A binder for this site has to cover hydrophobic patches while accommodating the charges scattered among them. The target, a dinitrogenase iron-molybdenum cofactor biosynthesis protein from Treponema, presents a short strand flanked by loops and helices, where leucine, proline and aromatic side chains lie close to lysines, arginines and glutamates.

Target sequence: MAYKIAIGTSDKKSVNLHFGEIESVSVYEVNESDGSYSFLEERKITRDPEKEECESGCSCGSNFAVKVGEVVSDCTYFLVAKIGPKPHRLLQENKVNCLEAPFEIEEAVSKLNGYYISHKKRESHVF

Starting design, a 94-residue minibinder: SRYAEHALAQFEDLRRFLREEGGSPEGRAEYLQFLADQLDVLFFFMAQDGGPSPEELRELERAFRELKRDLSARQYEEFRRAFRRRIERYLAAQ

Modelled complex:
């Protein structure tokens, strides 16, 4: 079985981009059984810079987080180096599990797969 | 370890948020939930490496206790319960 992880990375070696710096995300597929992973694709995040003056208030950050959430909606995790509470909340509302994991990708993915298996068992017993 | 260092940094980020913005009750609860979820992941990572070390645990506990200065007694106790529940699972194996 496999699942997807989106990563904010500029070098495909470390999780090194802050959420606000991201212009694209690198998407990987992870094999549950051994935590091995492979690059699937790069997904661009398109900003619409001129809708940010709407009455929904300082919505430029809000619009960006919503768009990112849509782009990574098929990913189990989204890894960034740093994210503030407001964009994190907006990603949560879009059911995106965003984690701060400023580590080497190989290390982070391997350990996160262990967490995924452990968390998956707990989730299967919840009503 | 780098995981413990990041956890300490996230405690500091929360303290900065509380001091600078104050946040609504909802915003504070959301940030505390974010931190709790992050710590759950980071403690799991530390446990996979046989940690946290006693020194790391003392630093984390100190950072946690310092939140008393910035949280209401009810919020602190609620977060303390969630925090202890999460780490006891990972530390009991040591």
């Amino acid at each position: 079985m496999a699942y997807k992880i989106a990563i904010g990375t500029s070098d495909k070696k470390s999780v090194n981009l802050h959420f606000g710096e991201i212009e694209s995300v690198s998407v990987y597929e992870v094999n549950e059984s051994d935590g091995s992973y492979s690059f699937l694709e790069e997904r661009k995040i398109t900003r619409d810079p001129e809708k940010e003056e709407c009455e929904s208030g300082c919505s430029c950050g809000s619009n960006f987080a919503v768009k990112v959430g849509e782009v990574v909606s098929d990913c189990t995790y989204f890894l960034v180096a740093k994210i503030g509470p407001k964009p994190h909340r907006l990603l949560q509302e879009n059911k995106v599990n965003c984690l701060e994991a400023p580590f080497e990708i190989e290390e982070a993915v391997s350990k996160l797969n262990g967490y995924y298996i452990s968390h998956k068992k707990r989730e299967s017993h919840v009503f | 370890s780098r995981y413990a260092e990041h956890a300490l940094a996230q405690f500091e980020d929360l303290r900065r948020f509380l001091r600078e913005e104050g946040g609504s009750p909802e915003g504070r609860a959301e940030y505390l939930q974010f931190l709790a979820d992050q710590l759950d992941v980071l403690f799991f990572f530390m446990a996979q490496d046989g940690g946290p070390s006693p020194e790391e645990l003392r630093e984390l506990e100190r950072a946690f206790r310092e939140l008393k200065r910035d949280l209401s007694a009810r919020q602190y106790e609620e977060f303390r319960r969630a925090f202890r529940r999460r780490i006891e699972r990972y530390l009991a194996a040591q």

All structures and outcomes here are computed, so a verdict reflects the predicted quality of an interface and no measured affinity.

The binder's helix 1 lies by the target's Glu100 and Phe103, while helix 2 runs from target Pro85 across the strand to Tyr115. At each step a script mutates the incumbent, the best design so far, and the result is compared with it.

## Step 1: Helices 1 and 2

What happens when the binder takes Tyr3Thr, Gln10Arg, Gln38Trp and Phe44Arg together?

The design scores far below the incumbent. Thr3 loses the tyrosine's hydrogen bond to target Glu107 and most of its packing, and Trp38 loses the hydrogen bond to the target's Glu100 backbone. Arg44 gives up target Gly114 and Ser118 and brings positive charge near target Arg122. Arg10 forms a salt bridge with Glu100 but also approaches the target's positive Lys82. No one mutation can be singled out.

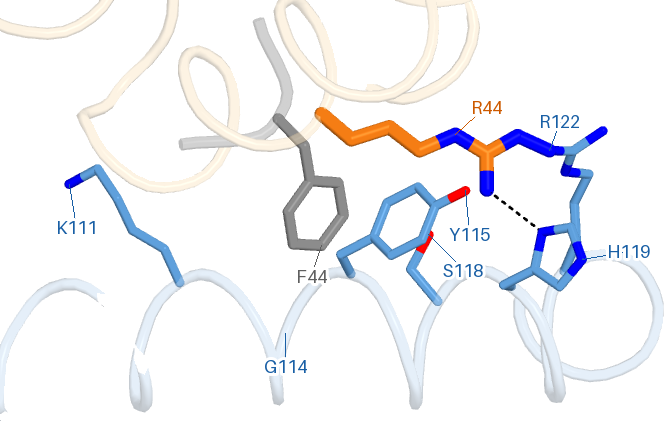
Phe44Arg near target Gly114, Tyr115, Ser118 and Arg122, with the old side chain gray, the new one orange and target residues blue. In every panel, a dashed line is a polar contact in that particular model; the text counts only contacts that most of the models share.

## Step 2: Positions 3, 40, 45 and 48

How do Tyr3His, Asp40Ser, Phe45His and Gln48Met fare as a set?

The calculation strongly disfavors them. No reliable bound arrangement emerges, so the new contacts are unknown. Originally, binder Tyr3, Phe45 and Gln48 all lie against target Lys111, while Asp40 bonds to target Tyr115 and Arg122. Disturbing so much of one target helix at once may explain the result.

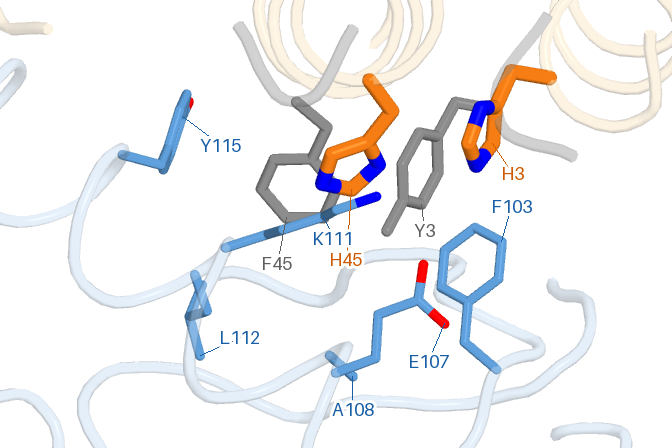
Phe45His and Tyr3His with target Phe103, Glu107, Lys111 and Leu112.

## Step 3: Position 42

What does Leu42Phe do in helix 2?

It is predicted to impair binding. Both side chains rest on target Phe103, so the ring finds no new partner. Its bulk may fit less well, though the contacts do not show why.

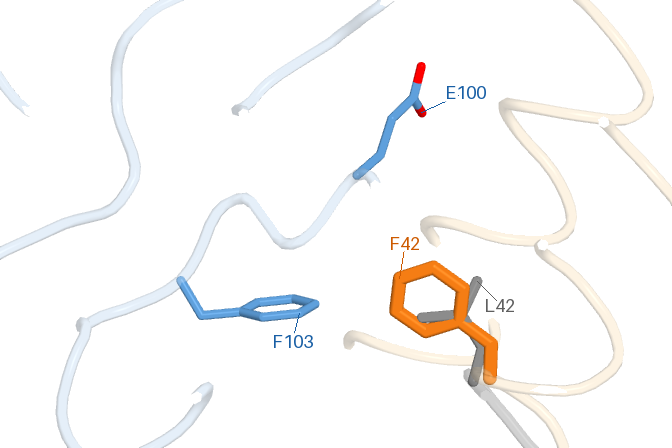
Leu42Phe beside target Glu100 and Phe103.

## Step 4: Position 6

Does His6Ala in helix 1 change the prediction?

Hardly: it scores level with the incumbent. His6 hydrogen-bonds to target Glu100 and covers Pro102 and Phe103, whereas alanine only grazes Phe103. New packing elsewhere, including binder Glu30 and Phe34 against target Pro85, may compensate.

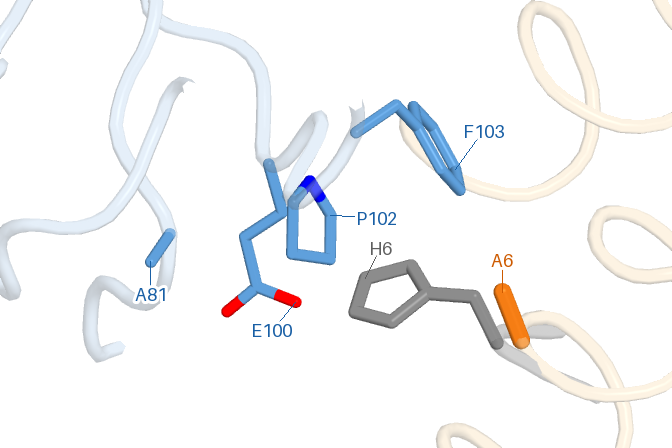
His6Ala near target Glu100, Pro102 and Phe103.

## Step 5: Position 38

How does the calculation treat Gln38Phe?

It disfavors the mutation. The ring keeps contact with target Leu99 and Glu100 and adds Ile83 and His88, but it cannot make glutamine's hydrogen bond to the Glu100 backbone. An exposed strand edge offers backbone groups that need polar partners, and extra packing apparently does not replace one. Trp38 also lost this bond in step 1.

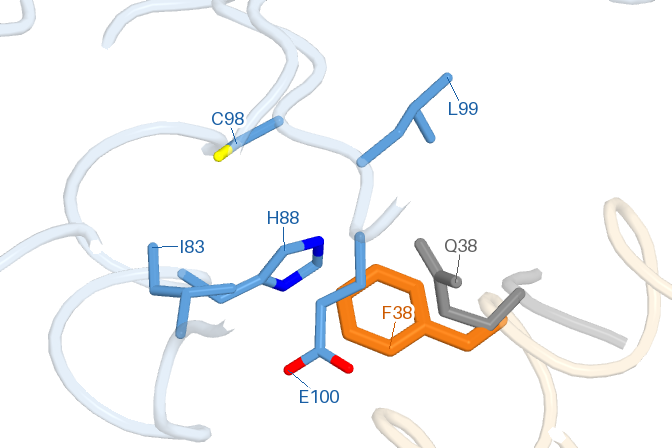
Gln38Phe among target Ile83, His88, Leu99 and Glu100.

## Step 6: Positions 2, 3, 17 and 49

What comes of combining Arg2Lys, Tyr3Phe, Phe17Met and Asp49Arg?

The combination scores below the incumbent. Lys2 gains a salt bridge to target Glu107, but Phe3, while keeping the ring packing, lacks the hydroxyl that bonded to that glutamate. Met17 leaves target Pro85, and the charge reversal at 49 removes a salt bridge to target Lys111. Any of these losses could contribute.

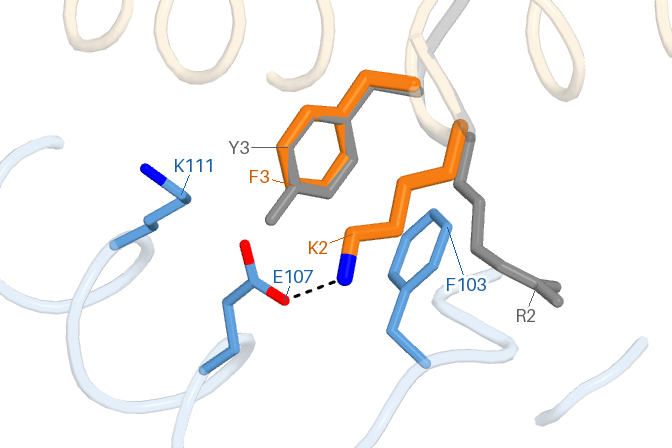
Tyr3Phe and Arg2Lys with target Phe103, Glu107 and Lys111.

## Step 7: Position 13

What is the effect of Asp13His in helix 1?

The prediction is essentially unchanged. Asp13 forms a salt bridge with target Lys82 but also sits near the negative Glu100. Histidine only brushes Lys82, and the lost attraction and lost repulsion may roughly cancel.

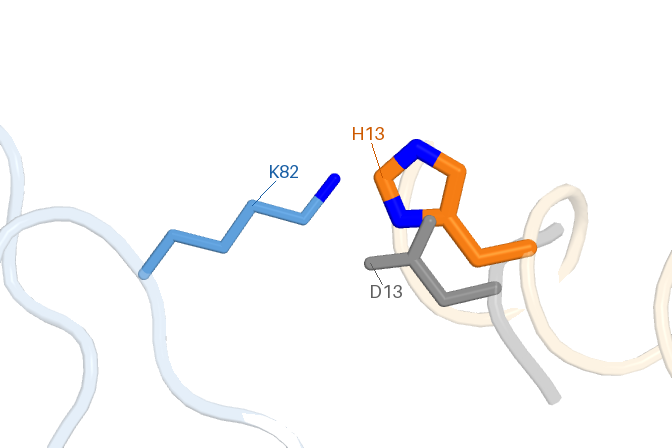
Asp13His beside target Lys82.

## Step 8: Position 90

Does Tyr90Trp in helix 4 make a difference?

The calculation has no clear preference. The tyrosine only skims target Tyr115 and Arg122, and tryptophan makes no lasting contact, so there seems little to lose here.

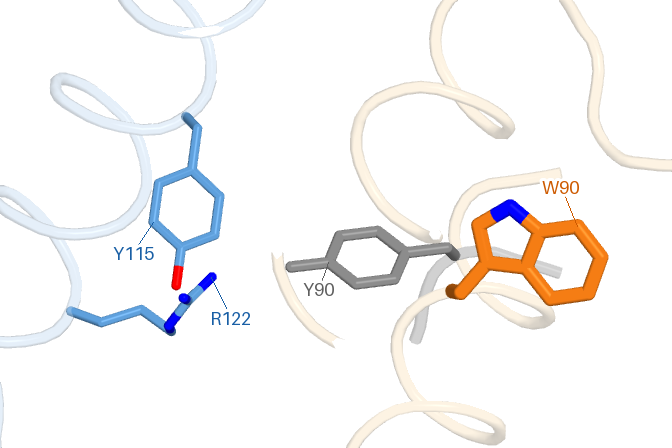
Tyr90Trp near target Tyr115 and Arg122.

## Step 9: Position 49

Where does Asp49Glu leave the design?

It scores about as well as the incumbent. The longer acid keeps the salt bridge to target Lys111 and adds packing against it, but also nears the target's negative Glu107. Either acid appears to serve.

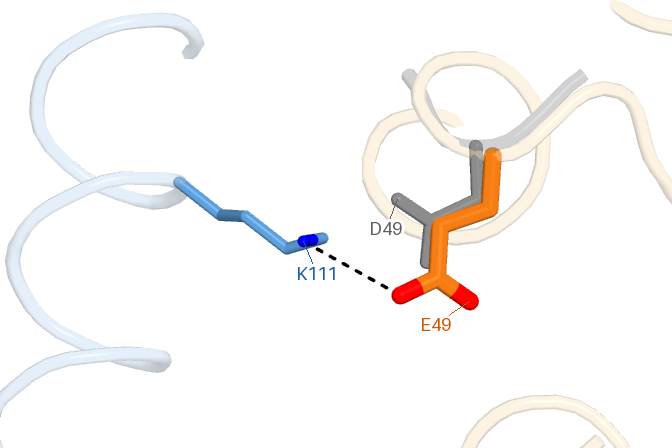
Asp49Glu beside target Lys111.

## Step 10: Position 31

How does Tyr31Val in helix 2 turn out?

It is neither favored nor disfavored. Valine no longer reaches target Pro85, where the tyrosine rested. Binder Leu14 now touches that proline and binder Glu26 pairs with target Arg89, which may make up the difference.

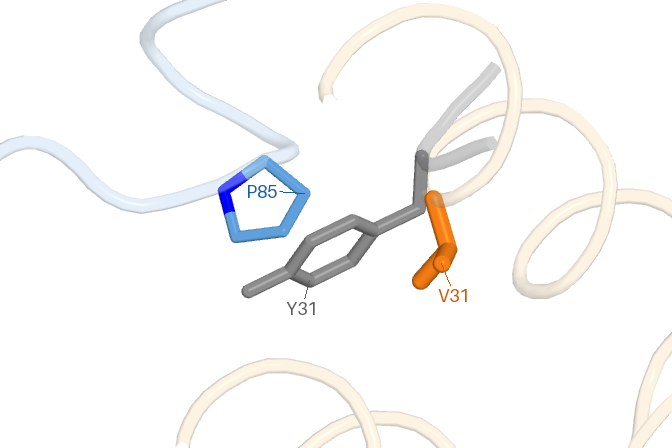
Tyr31Val near target Pro85.

## Step 11: Positions 6, 30, 45 and 90

What follows from His6Phe, Glu30Trp, Phe45Leu and Tyr90Phe together?

They are predicted to impair binding severely. Phe6 cannot hydrogen-bond to target Glu100, and Trp30 touches target Arg89 without the former salt bridge. Leu45 keeps target Lys111 but loses Leu112, while Phe90 has no stable contact. Alanine at 6 and tryptophan at 90 were tolerated, which points toward positions 30 and 45 without isolating either.

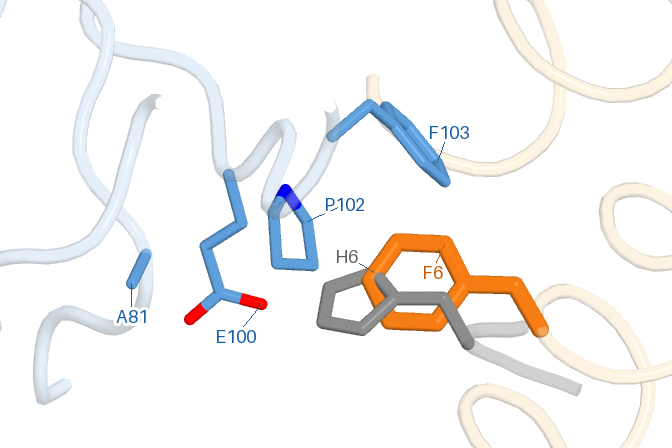
His6Phe near target Glu100, Pro102 and Phe103.

## Step 12: Position 41

What does Val41Ala do in the middle of helix 2?

It is predicted to improve binding, and the design becomes the incumbent. Alanine meets target Leu99 and Tyr115 just as valine did. Farther along, binder Glu30 gains packing on target Pro85 and Lys86, and Phe34 on Pro85, although binder Phe17 leaves that proline. Alanine suits helices better than branched valine, and its small size may let this helix settle more comfortably on the target.

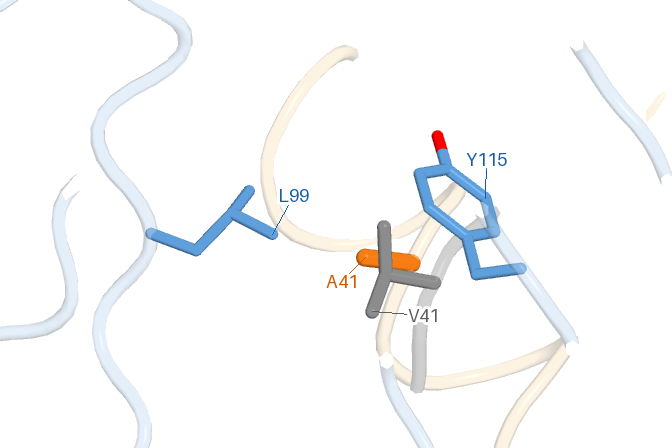
Val41Ala against target Leu99 and Tyr115.

## Step 13: Position 21

With Ala41 carried forward, how does Glu21Gln compare?

It scores much the same as the incumbent. Neither side chain at this helix 1 position stays in contact with the target, so removing the charge probably matters little to the interface.

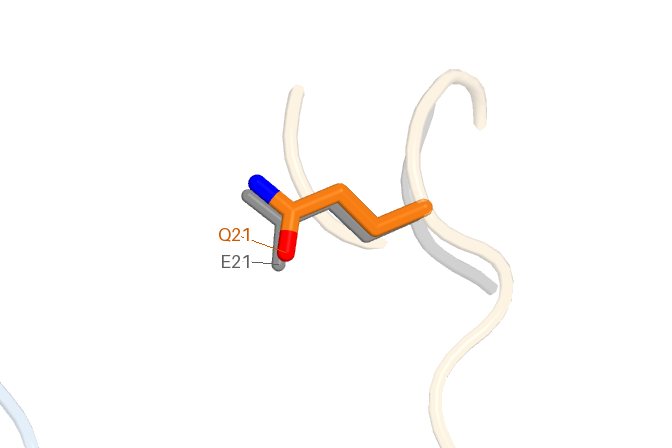
Glu21Gln, with no target residue close enough to be drawn.

## Step 14: Position 31 again

What about Tyr31Trp?

Predicted binding barely moves. Tryptophan lies on target Pro85 as tyrosine does, with no added partner. Taken with the valine result, this suggests a permissive position.

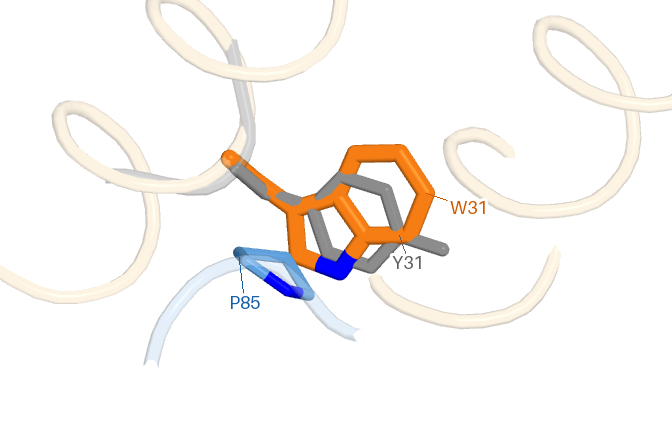
Tyr31Trp against target Pro85.

## Step 15: Along helix 2

How do Ala41Pro, Leu42Ile, Phe44Ile and Asp49Asn perform together?

The calculation disfavors the group. Pro41 still touches target Leu99 and Tyr115, but proline tends to distort a helix. Ile44 retains Tyr115 while losing target Gly114 and Ser118, and Asn49 trades the salt bridge to target Lys111 for a hydrogen bond. Ile42 makes firmer contact with target Phe103. The separate effects remain unresolved.

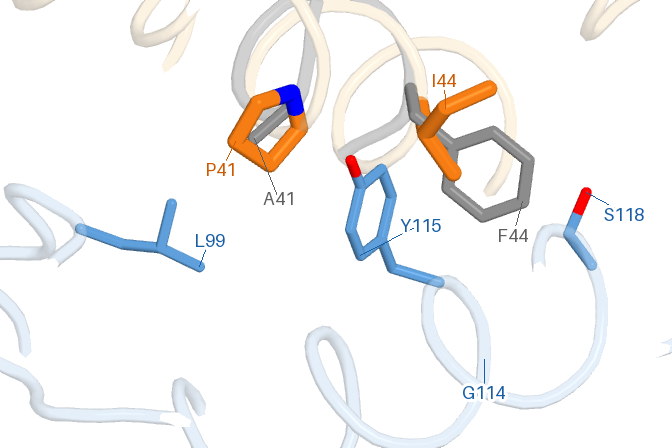
Phe44Ile and Ala41Pro with target Leu99, Gly114, Tyr115 and Ser118.

## Step 16: Position 34

What happens with Phe34Glu in helix 2?

The design scores far below the incumbent. Phenylalanine nestles among target Ile83, Pro85 and His88. Glutamate keeps His88 and hydrogen-bonds to the backbone of target Arg89, but abandons Ile83 and Pro85, and binder Glu30 also loses packing nearby. This single mutation suggests that the patch needs a nonpolar ring, even with positive residues close by.

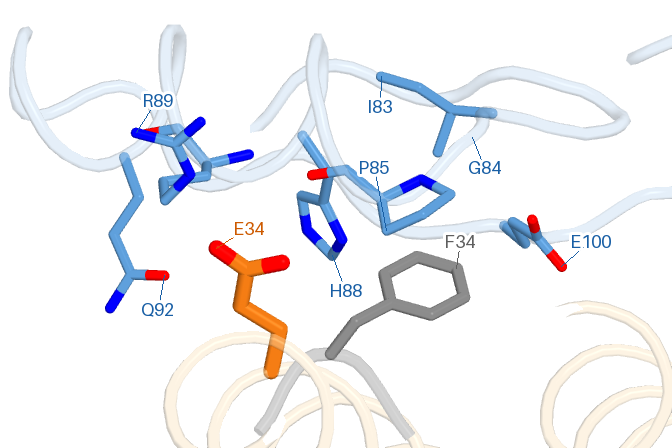
Phe34Glu among target Ile83, Pro85, His88 and Arg89.

## Step 17: Binder position 89

Does Arg89Glu in the binder's helix 4 shift the outcome?

It leaves predicted binding about where it was. The arginine sits near the like-charged target Arg122. Glutamate removes that proximity but forms no salt bridge, suggesting that the repulsion was minor.

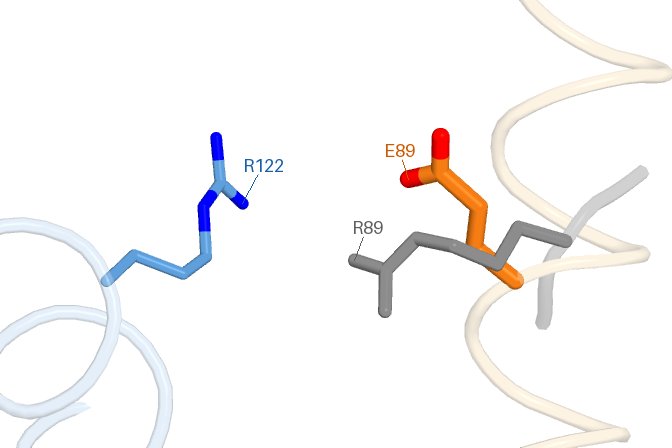
Binder Arg89Glu near target Arg122.

## Step 18: Helices 1, 3 and 4

What results from Gln10Leu, Phe64Ala, Glu78Asp and Ile87Val as a group?

The calculation favors them, and all four pass into the new incumbent. Leu10 gives up glutamine's hydrogen bond to target Glu100 and only just reaches that residue. Positions 64, 78 and 87 have no consistent target contact before or after. The contacts do not explain the gain; a change within the binder's own fold is possible, but no single mutation can be credited.

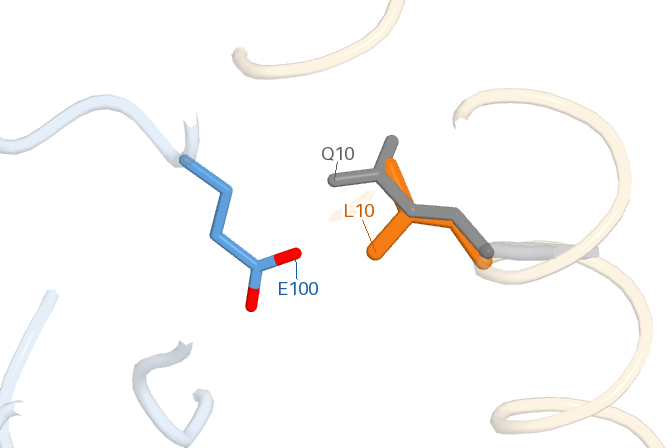
Gln10Leu near target Glu100.

## Step 19: Positions 13, 31, 34 and 49

How does the design respond to Asp13Lys, Tyr31Trp, Phe34Leu and Asp49Glu?

It scores far below the incumbent. Lys13 switches the salt bridge from target Lys82 to Glu100, while Leu34 keeps target His88 but loses Ile83 and Pro85. Trp31 still meets Pro85, and Glu49 still pairs with target Lys111, although binder Gln48 loses its hydrogen bond to that lysine's backbone. Trp31 and Glu49 were each neutral in earlier designs. Leu34 is the leading suspect because it sheds the same contacts as Glu34, but Lys13 may contribute.

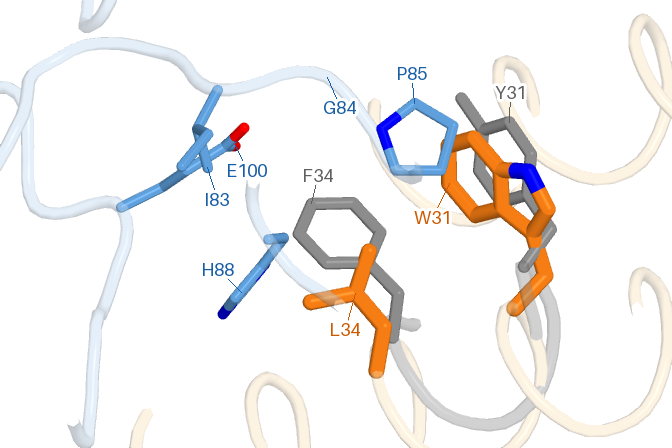
Phe34Leu and Tyr31Trp with target Ile83, Pro85 and His88.

## What the predictions favor

The best design comes from step 18 and carries Gln10Leu, Val41Ala, Phe64Ala, Glu78Asp and Ile87Val. It scores far above the starting design, and its interface is predicted with confidence.

Final sequence: SRYAEHALALFEDLRRFLREEGGSPEGRAEYLQFLADQLDALFFFMAQDGGPSPEELRELERAARELKRDLSARQYEDFRRAFRRRVERYLAAQ

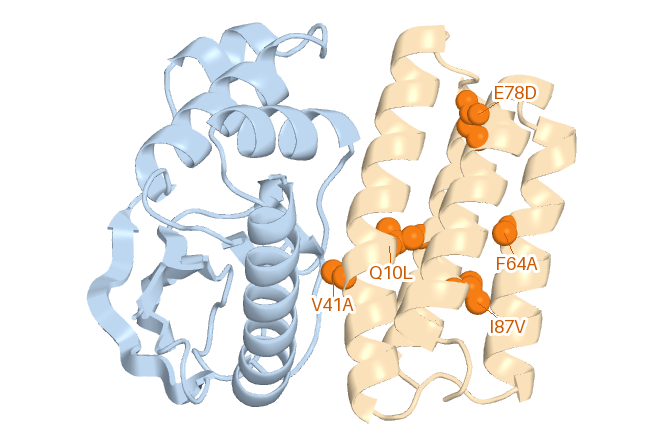
The final complex, with the target pale blue, the binder pale orange and side chains that differ from the start shown as orange spheres.

The binder's helix 2 carries most of the modelled interface. Single mutations give the clearest guidance: the predictions favor phenylalanine at 34 against target Ile83, Pro85 and His88, glutamine at 38 to hydrogen-bond with the target's strand backbone, alanine at 41 over Leu99 and Tyr115, and leucine rather than phenylalanine at 42.

With less certainty, since the evidence comes mostly from grouped mutations, they favor phenylalanines at 44 and 45 along the target helix bearing Lys111 and Tyr115, and tyrosine at 3, whose ring meets target Phe103 while its hydroxyl bonds to Glu107. The accompanying polar contacts are binder Glu30 with target Arg89, Asp40 with target Tyr115 and His119, and Gln48 and either acid at 49 with target Lys111. Binder positions 6, 13, 21, 31, 89 and 90 tolerate the single mutations tried.

The predictions argue against putting a charge in place of the ring at 34, exchanging the backbone hydrogen bond at 38 for aromatic packing, and adding bulk at 41 or 42. Combinations that replace the rings at 3, 34, 44 or 45 are also consistently disfavored.